Designing a minibinder against a RusA family endodeoxyribonuclease

Our target is a RusA family crossover junction endodeoxyribonuclease from Betaproteobacteria, and our binder is a helical protein of 94 residues. The effects we discuss come from a computed structural model, so both structures and outcomes are plausible predictions that no experiment has checked.

Here is the target: MEVCWFTVPGDPVAKGRPRATTIGGKARMYTPAKTERYESRVAVFAQQAMAGRTPADEALEVSIVATMAVPASWSRKKRERALAGELSPLSRPDADNIAKAITDGSNGIVWVDDSRIVSLSVMKLYGETPGVSVRVKTLRYSGGGGE

And here is the starting binder: DERKALLAQRLNSILAFFYFELHKSGALAGLSLSERIEFRRAFSKVQKVVADDALDADEAAEAVKAFLSRRRKFFRKRGLPEAEQVAEEFKEEL

Backbone model:
């Protein structure tokens, strides 16, 4: 059974990875404010998708598709190959960190706790409109074919 | 308005997963590069039309149906559902 579908518009952002900055030969670690703002955006869209329903307290399957913008510096030909699926996004943010940002932003809103997630899948691909699309379903324990 | 924005975000998610499943399954691998580019551009146009407001559920389903109908041979060759069935399933998700 489907719990919700939602899309967080905009470039995907990774969860909480400290940024290393080398100034004067010394690494400096900090958590970007951009990460905090992204998780707040995730929460807004998740809350809208739940439409006032209480967080799910069941075993869940969570699927995530991160649509990445094609770098503006790429040639038209390279852009077309990326959009056609011939090139996959290999740059930051990493798929697992995108998933963490989505699940942290959804925690307590879509589900009562991340422990309810028994299946999590993430894919990055190029597209013209960047965003992260989320599908949340309850797991069905049945061999039957009706959906 | 709030209801249209919610519908657009839901439909955007459904469309994103539809494309992802085609990509992941390798269904698009049999197309030439130029055919895949055309497919992606046409699909992105559907995504843009759905994301722009003013569509109701019937209009969104019709846009999806039109996209699929122009590619009927592709779907038949791969044993995928017919355009009418897929469009009806999108309406049911609304």
């Amino acid at each position: 059974m489907e719990v919700c579908w939602f899309t967080v518009p905009g470039d995907p952002v990774a969860k909480g990875r400290p940024r290393a900055t080398t100034i004067g030969g010394k690494a400096r670690m900090y958590t970007p404010a951009k990460t905090e703002r992204y998780e707040s955006r995730v929460a807004v869209f998740a809350q809208q998708a739940m439409a006032g329903r209480t967080p799910a307290d069941e075993a869940l399957e969570v699927s995530i598709v991160a649509t990445m913008a094609v770098p503006a510096s790429w040639s038209r030909k390279k852009r077309e190959r990326a959009l056609a699926g011939e090139l996959s996004p290999l740059s930051r943010p990493d798929a697992d960190n995108i998933a963490k940002a989505i699940t942290d932003g959804s925690n307590g809103i879509v589900w009562v706790d991340d422990s309810r997630i028994v299946s999590l899948s993430v894919m990055k691909l190029y597209g013209e409109t960047p965003g992260v699309s989320v599908r949340v379903k309850t797991l069905r324990y049945s061999g039957g074919g009706g959906e | 308005d709030e209801r249209k924005a919610l519908l657009a975000q839901r439909l955007n998610s459904i469309l994103a997963f539809f494309y992802f499943e085609l990509h992941k399954s390798g269904a698009l691998a049999g197309l030439s590069l130029s055919e895949r580019i055309e497919f992606r551009r046409a699909f992105s146009k559907v995504q843009k039309v759905v994301a722009d407001d003013a569509l109701d559920a019937d209009e969104a389903a019709e846009a999806v149906k039109a996209f699929l109908s122009r590619r009927r041979k592709f779907f038949r060759k791969r044993g995928l559902p017919e355009a009418e069935q897929v469009a009806e399933e999108f309406k049911e998700e609304l």

The site centers on target strands carrying Trp5, Thr7, Val65, Met123, Leu125 and Arg135. The binder's first helix lies across them and reaches the target helix bearing Gln48, while its second helix meets the region from Glu80 to Glu86. Every mutation is made in the binder, and each mutant is compared with the reference, meaning the best design so far.

We begin with Y19T and R36S. Tyr19 rests against the target's Leu125, and Arg36 forms a salt bridge with the target's Glu86. The pair is predicted to be very harmful. The model cannot place this mutant reliably. Losing an aromatic surface or a charge pair could each be responsible.

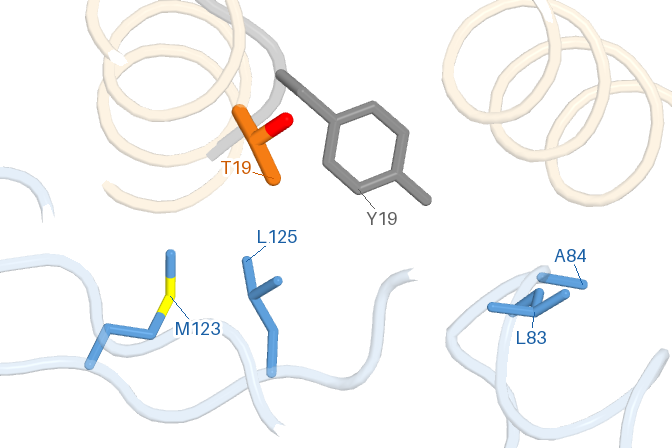
Y19T near target Leu83, Ala84, Met123 and Leu125, with the old side chain gray, the new one orange and target residues blue. Each close-up shows one of several predicted models, with close polar atoms joined by dashes; the text follows the consensus of the predictions, so the two can differ.

I37N changes a second-helix isoleucine that leans on the target's Glu80. This mutation alone is predicted to be severely harmful, leaving no dependable binding position. Asparagine is polar and less comfortable in helices, so it may disturb the binder's own packing as well as the contact.

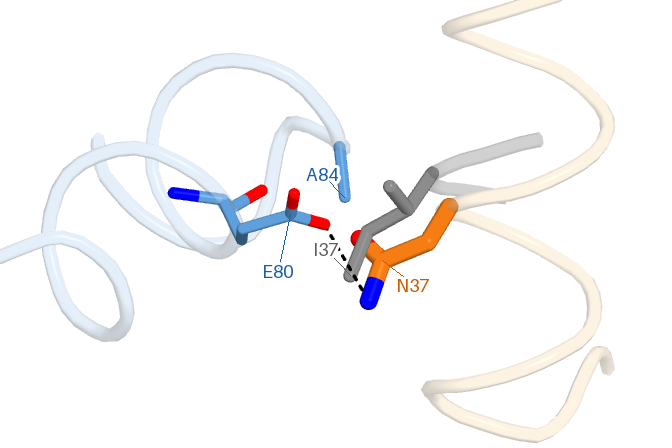
I37N with target Glu80 and Ala84.

Next come S13L and R40V. Ser13 sits against target Trp5 and Phe6 and hydrogen bonds with Thr7 and Val134. Arg40 touches target Leu83 and bonds to the backbone of Tyr126. Together they are predicted to be very harmful, and the complex becomes uncertain. Neither new side chain can hydrogen bond, and leucine may crowd a tight spot.

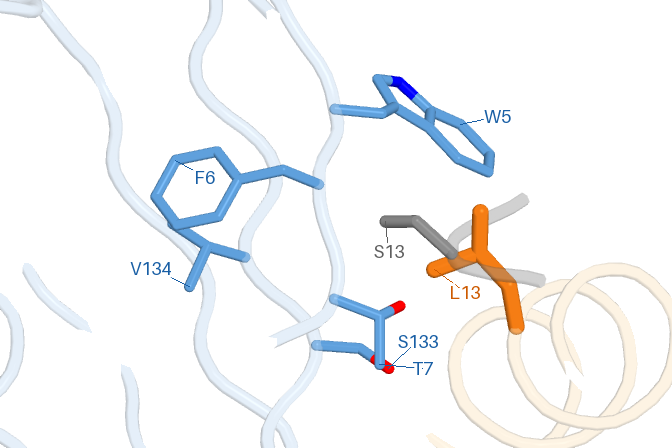
S13L with target Trp5, Phe6, Thr7, Ser133 and Val134.

S13A changes that serine again, now with F17L. Phe17 spreads across the target's strands, touching Trp5, Ser63 to Val65 and Ser133 to Arg135. This mutant is predicted to be highly harmful, with no trustworthy arrangement. Alanine lacks the hydroxyl, and leucine probably cannot cover what the flat ring covers.

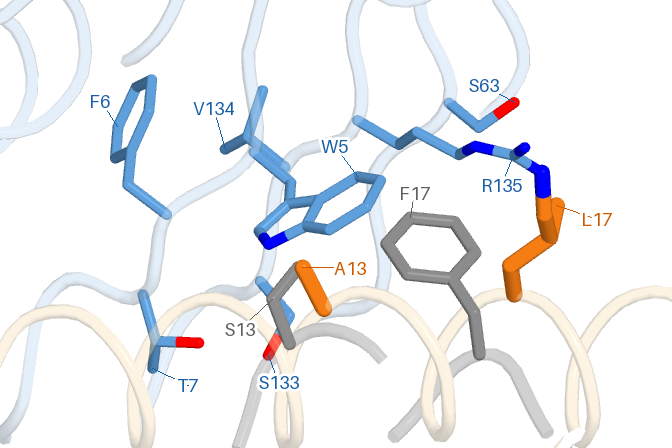
S13A and F17L with target Trp5, Thr7, Val134 and Arg135.

R10V replaces an arginine lying against the target's Trp5. The change is predicted to be harmless, with no real gain. Valine touches the same ring, which suggests that a little hydrocarbon is enough here.

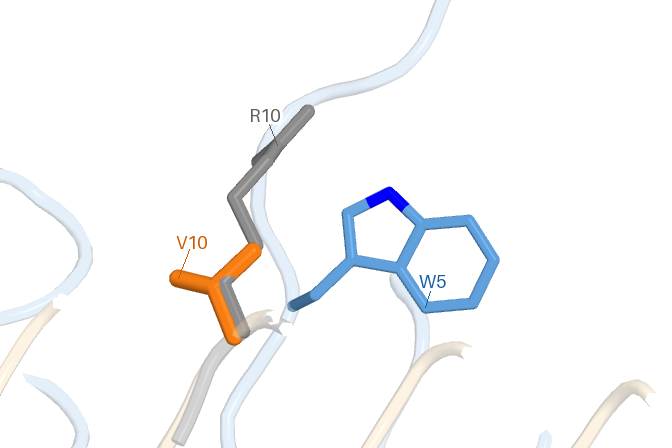
R10V with target Trp5.

Now S13T is paired with F17L, again changing the serine by target Thr7 and the ring over the strands. The combination is predicted to be very harmful, and no convincing complex forms. Since threonine keeps a hydroxyl, suspicion shifts toward the missing phenylalanine.

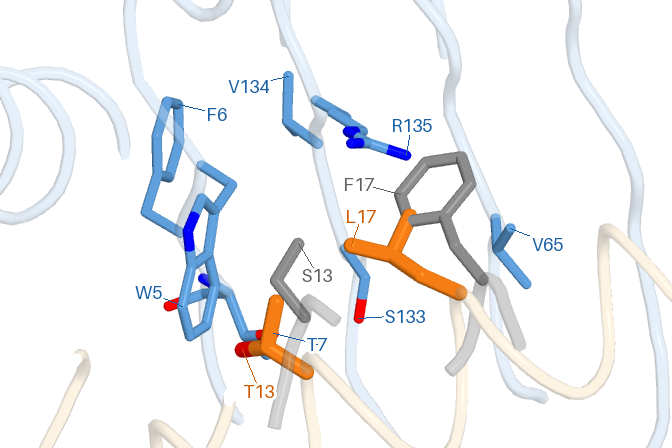
S13T and F17L with target Trp5, Thr7, Val65 and Arg135.

L33E puts an acid in place of a leucine that touches the target's Glu86. It is predicted to be harmless, performing about like the reference. The glutamate finds no lasting partner, and gains and losses elsewhere may cancel. This position appears to be peripheral.

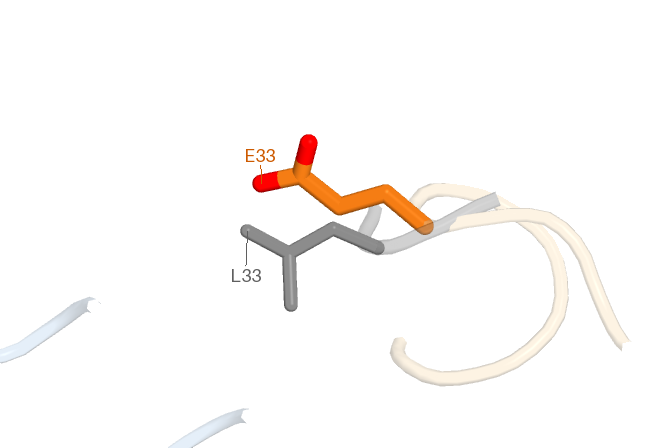
L33E, with the old binder laid onto the new pose and no target residue near enough to draw.

Q9N and S13T change neighbors on the first helix. Gln9 touches target Phe45, and both it and Ser13 hydrogen bond with target Thr7. This pair is predicted to be very helpful, and it becomes the reference. Asn9 and Thr13 each bond to the backbone of Thr7, and Thr13 also bonds to its side chain while staying against Trp5 and Phe6. Short polar groups seem well matched to this strand, though we cannot divide the credit. Threonine's presence here also further implicates F17L in the earlier losses.

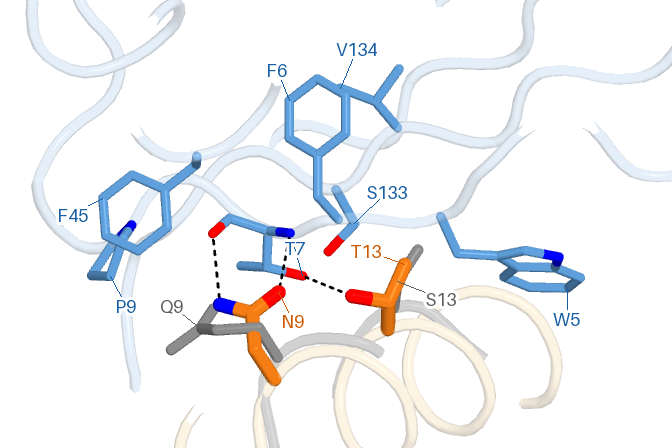
Q9N and S13T with target Trp5, Phe6, Thr7 and Phe45.

I14V trims one carbon from an isoleucine touching the target's Trp5. Even this is predicted to be harmful. Valine still reaches the ring, but perhaps fills the space beside it less snugly.

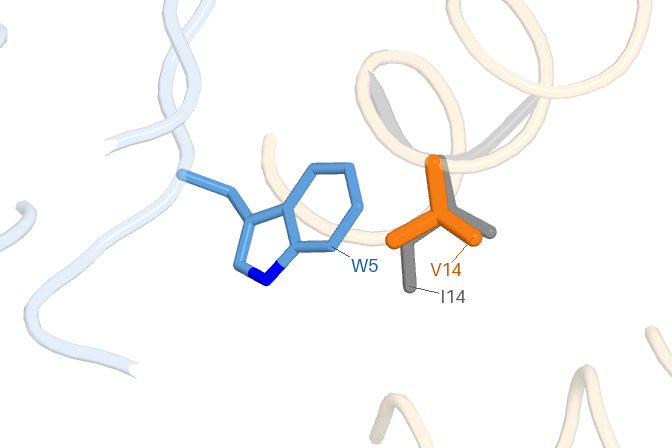
I14V with target Trp5.

S44A removes the hydroxyl from a serine next to the target's Glu128. The mutation is predicted to be strongly harmful. Alanine keeps the contact, but binder Leu33 and Ile37 lose theirs, and Arg40 trades the backbone of target Tyr126 for a salt bridge with Glu128. The second helix may settle differently, although these changes hardly explain so large a loss.

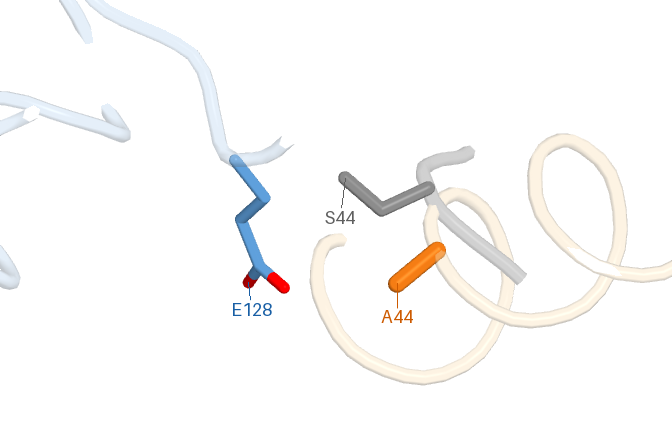
S44A with target Glu128.

R10K alters an arginine that, in the current reference, forms a salt bridge with the target's Glu2. This swap is predicted to be harmless, and we keep the reference. Lysine lies against target Trp5 instead, as valine did, so the bridge seems dispensable.

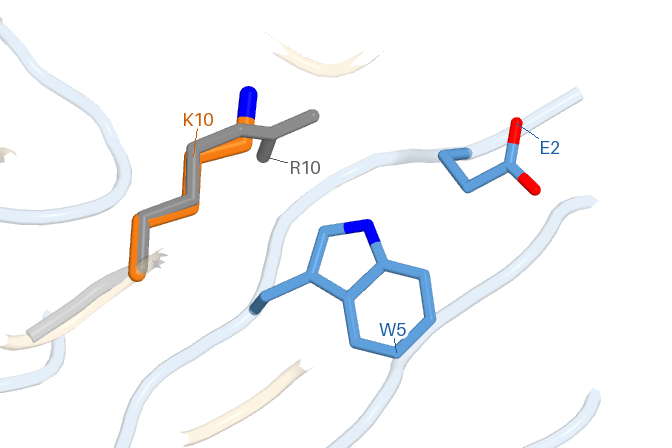
R10K with target Glu2 and Trp5.

Then we have K24D with R36Q. Lys24 grazes target Met123, and Arg36 pairs with target Glu86. The two are predicted to be very harmful. Asp24 has no stable contact, Gln36 only brushes target Ala84, and binder His23 leaves target Gly85. Both mutants lacking Arg36 fare badly, hinting that its charge matters, but each carries another mutation.

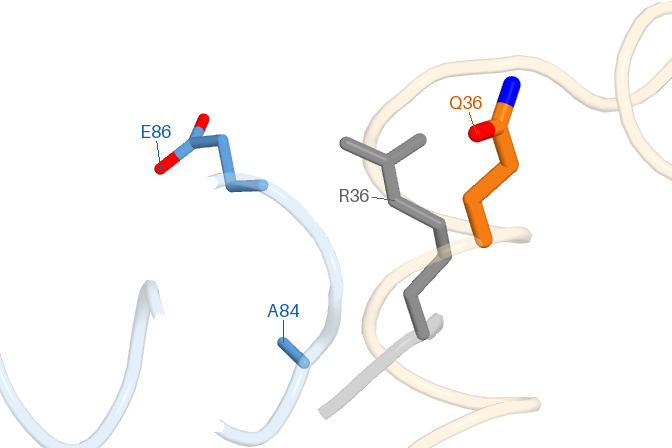
R36Q with target Ala84 and Glu86.

L6R lengthens a side chain that touches the target's Gln48. It is predicted to be helpful, and we carry it forward. Arginine extends along target Gln48, Ala49 and Ala51 without a salt bridge, so the likely benefit is its reach. Elsewhere, binder Tyr19 gains a bond to the backbone of target Leu83, while binder Glu21 loses its bridge to target Arg135.

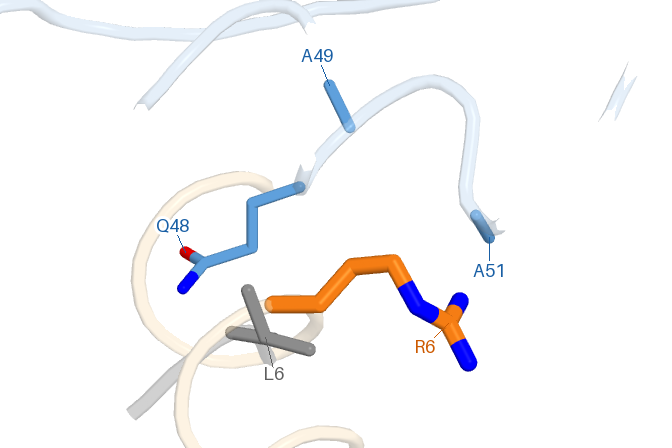
L6R with target Gln48, Ala49 and Ala51.

F17Y adds a hydroxyl to the ring over the strands, and F90Q replaces a fourth-helix phenylalanine touching target Trp5. This mutant is predicted to be severely harmful. The binder shifts, Tyr17 holds only target Arg135, Gln90 has no lasting contact, and binder Arg6 loses its patch. The hydroxyl may not fit, or Trp5 may need the cover that Phe90 provides.

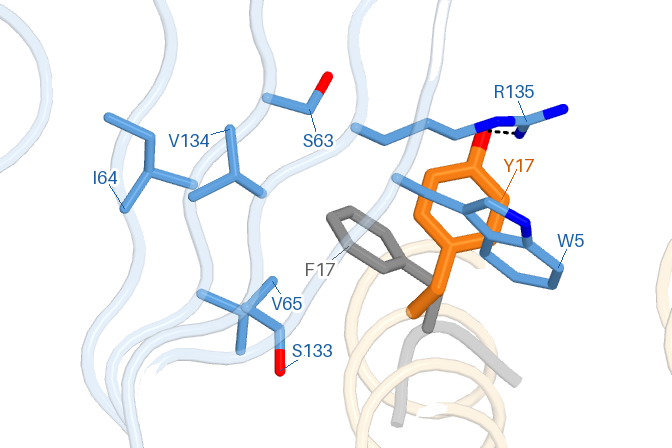
F17Y with target Trp5, Ser63 to Val65 and Ser133 to Arg135.

L28W and R40K change a loop leucine touching target Ala84 and an arginine that now bridges to target Glu80 beside Leu83. They are predicted to be harmful. Trp28 adds a bond to the backbone of Ala84, but Lys40 keeps only Leu83, and binder Arg6 slips off target Ala49 and Ala51. Lysine's shorter reach or tryptophan's bulk could be the cause.

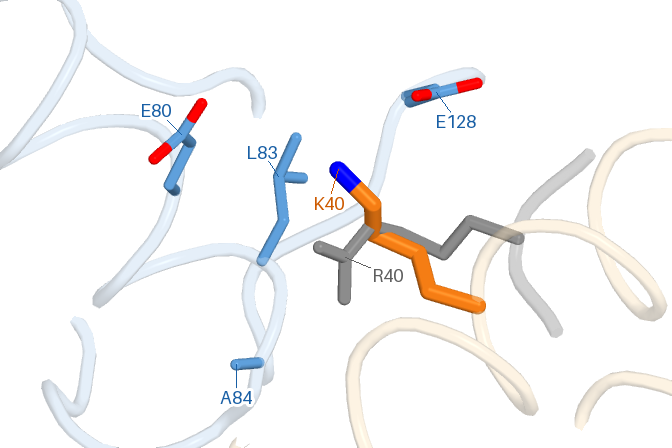
R40K with target Glu80, Leu83, Ala84 and Glu128.

F20A and L33R replace a ring touching target Val65, Met123 and Leu125, and a leucine now against target Glu80. The pair is predicted to be helpful and gives a new reference. Ala20 keeps only Val65, and Arg33 just skims target Lys77. However, binder His23 and Ala29 gain hydrogen bonds to the backbone of target Leu83 and Ala84, respectively, and binder Lys24 settles against Met123. Removing the ring may let the binder sit closer, though neither mutation is tested alone.

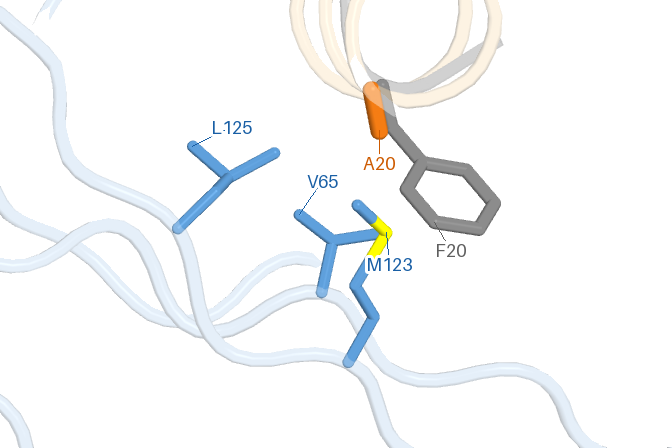
F20A with target Val65, Met123 and Leu125.

That mutant is the best overall. It carries L6R, Q9N, S13T, F20A and L33R, and is predicted to be a large improvement on the start, with a confidently modelled interface.

Its sequence is: DERKARLANRLNTILAFFYAELHKSGALAGLSRSERIEFRRAFSKVQKVVADDALDADEAAEAVKAFLSRRRKFFRKRGLPEAEQVAEEFKEEL

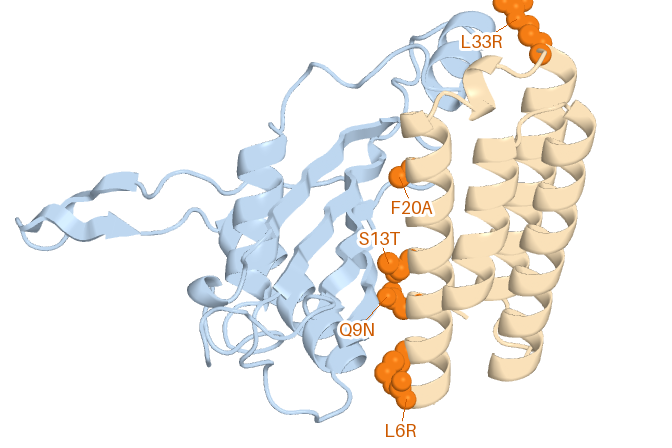
The final complex, with the target pale blue, the binder pale orange and side chains that differ from the start as orange spheres.

So what does this target want? The predictions favor a first helix with phenylalanine at 17 across the strands, isoleucine at 14 against target Trp5, and short polar residues at 9 and 13 bonding to target Thr7. They favor a long arginine at 6 and, less certainly, a small residue at 20. Binder Tyr19, Arg36, Arg40 and Phe90 look worth keeping, the arginines facing the target's acidic Glu80, Glu86 and Glu128, although all were changed only in pairs. Binder positions 10 and 33 appear tolerant. The predictions argue against leucine or tyrosine at 17, valine at 14, asparagine at 37 and alanine at 44, and they suggest caution with even conservative swaps.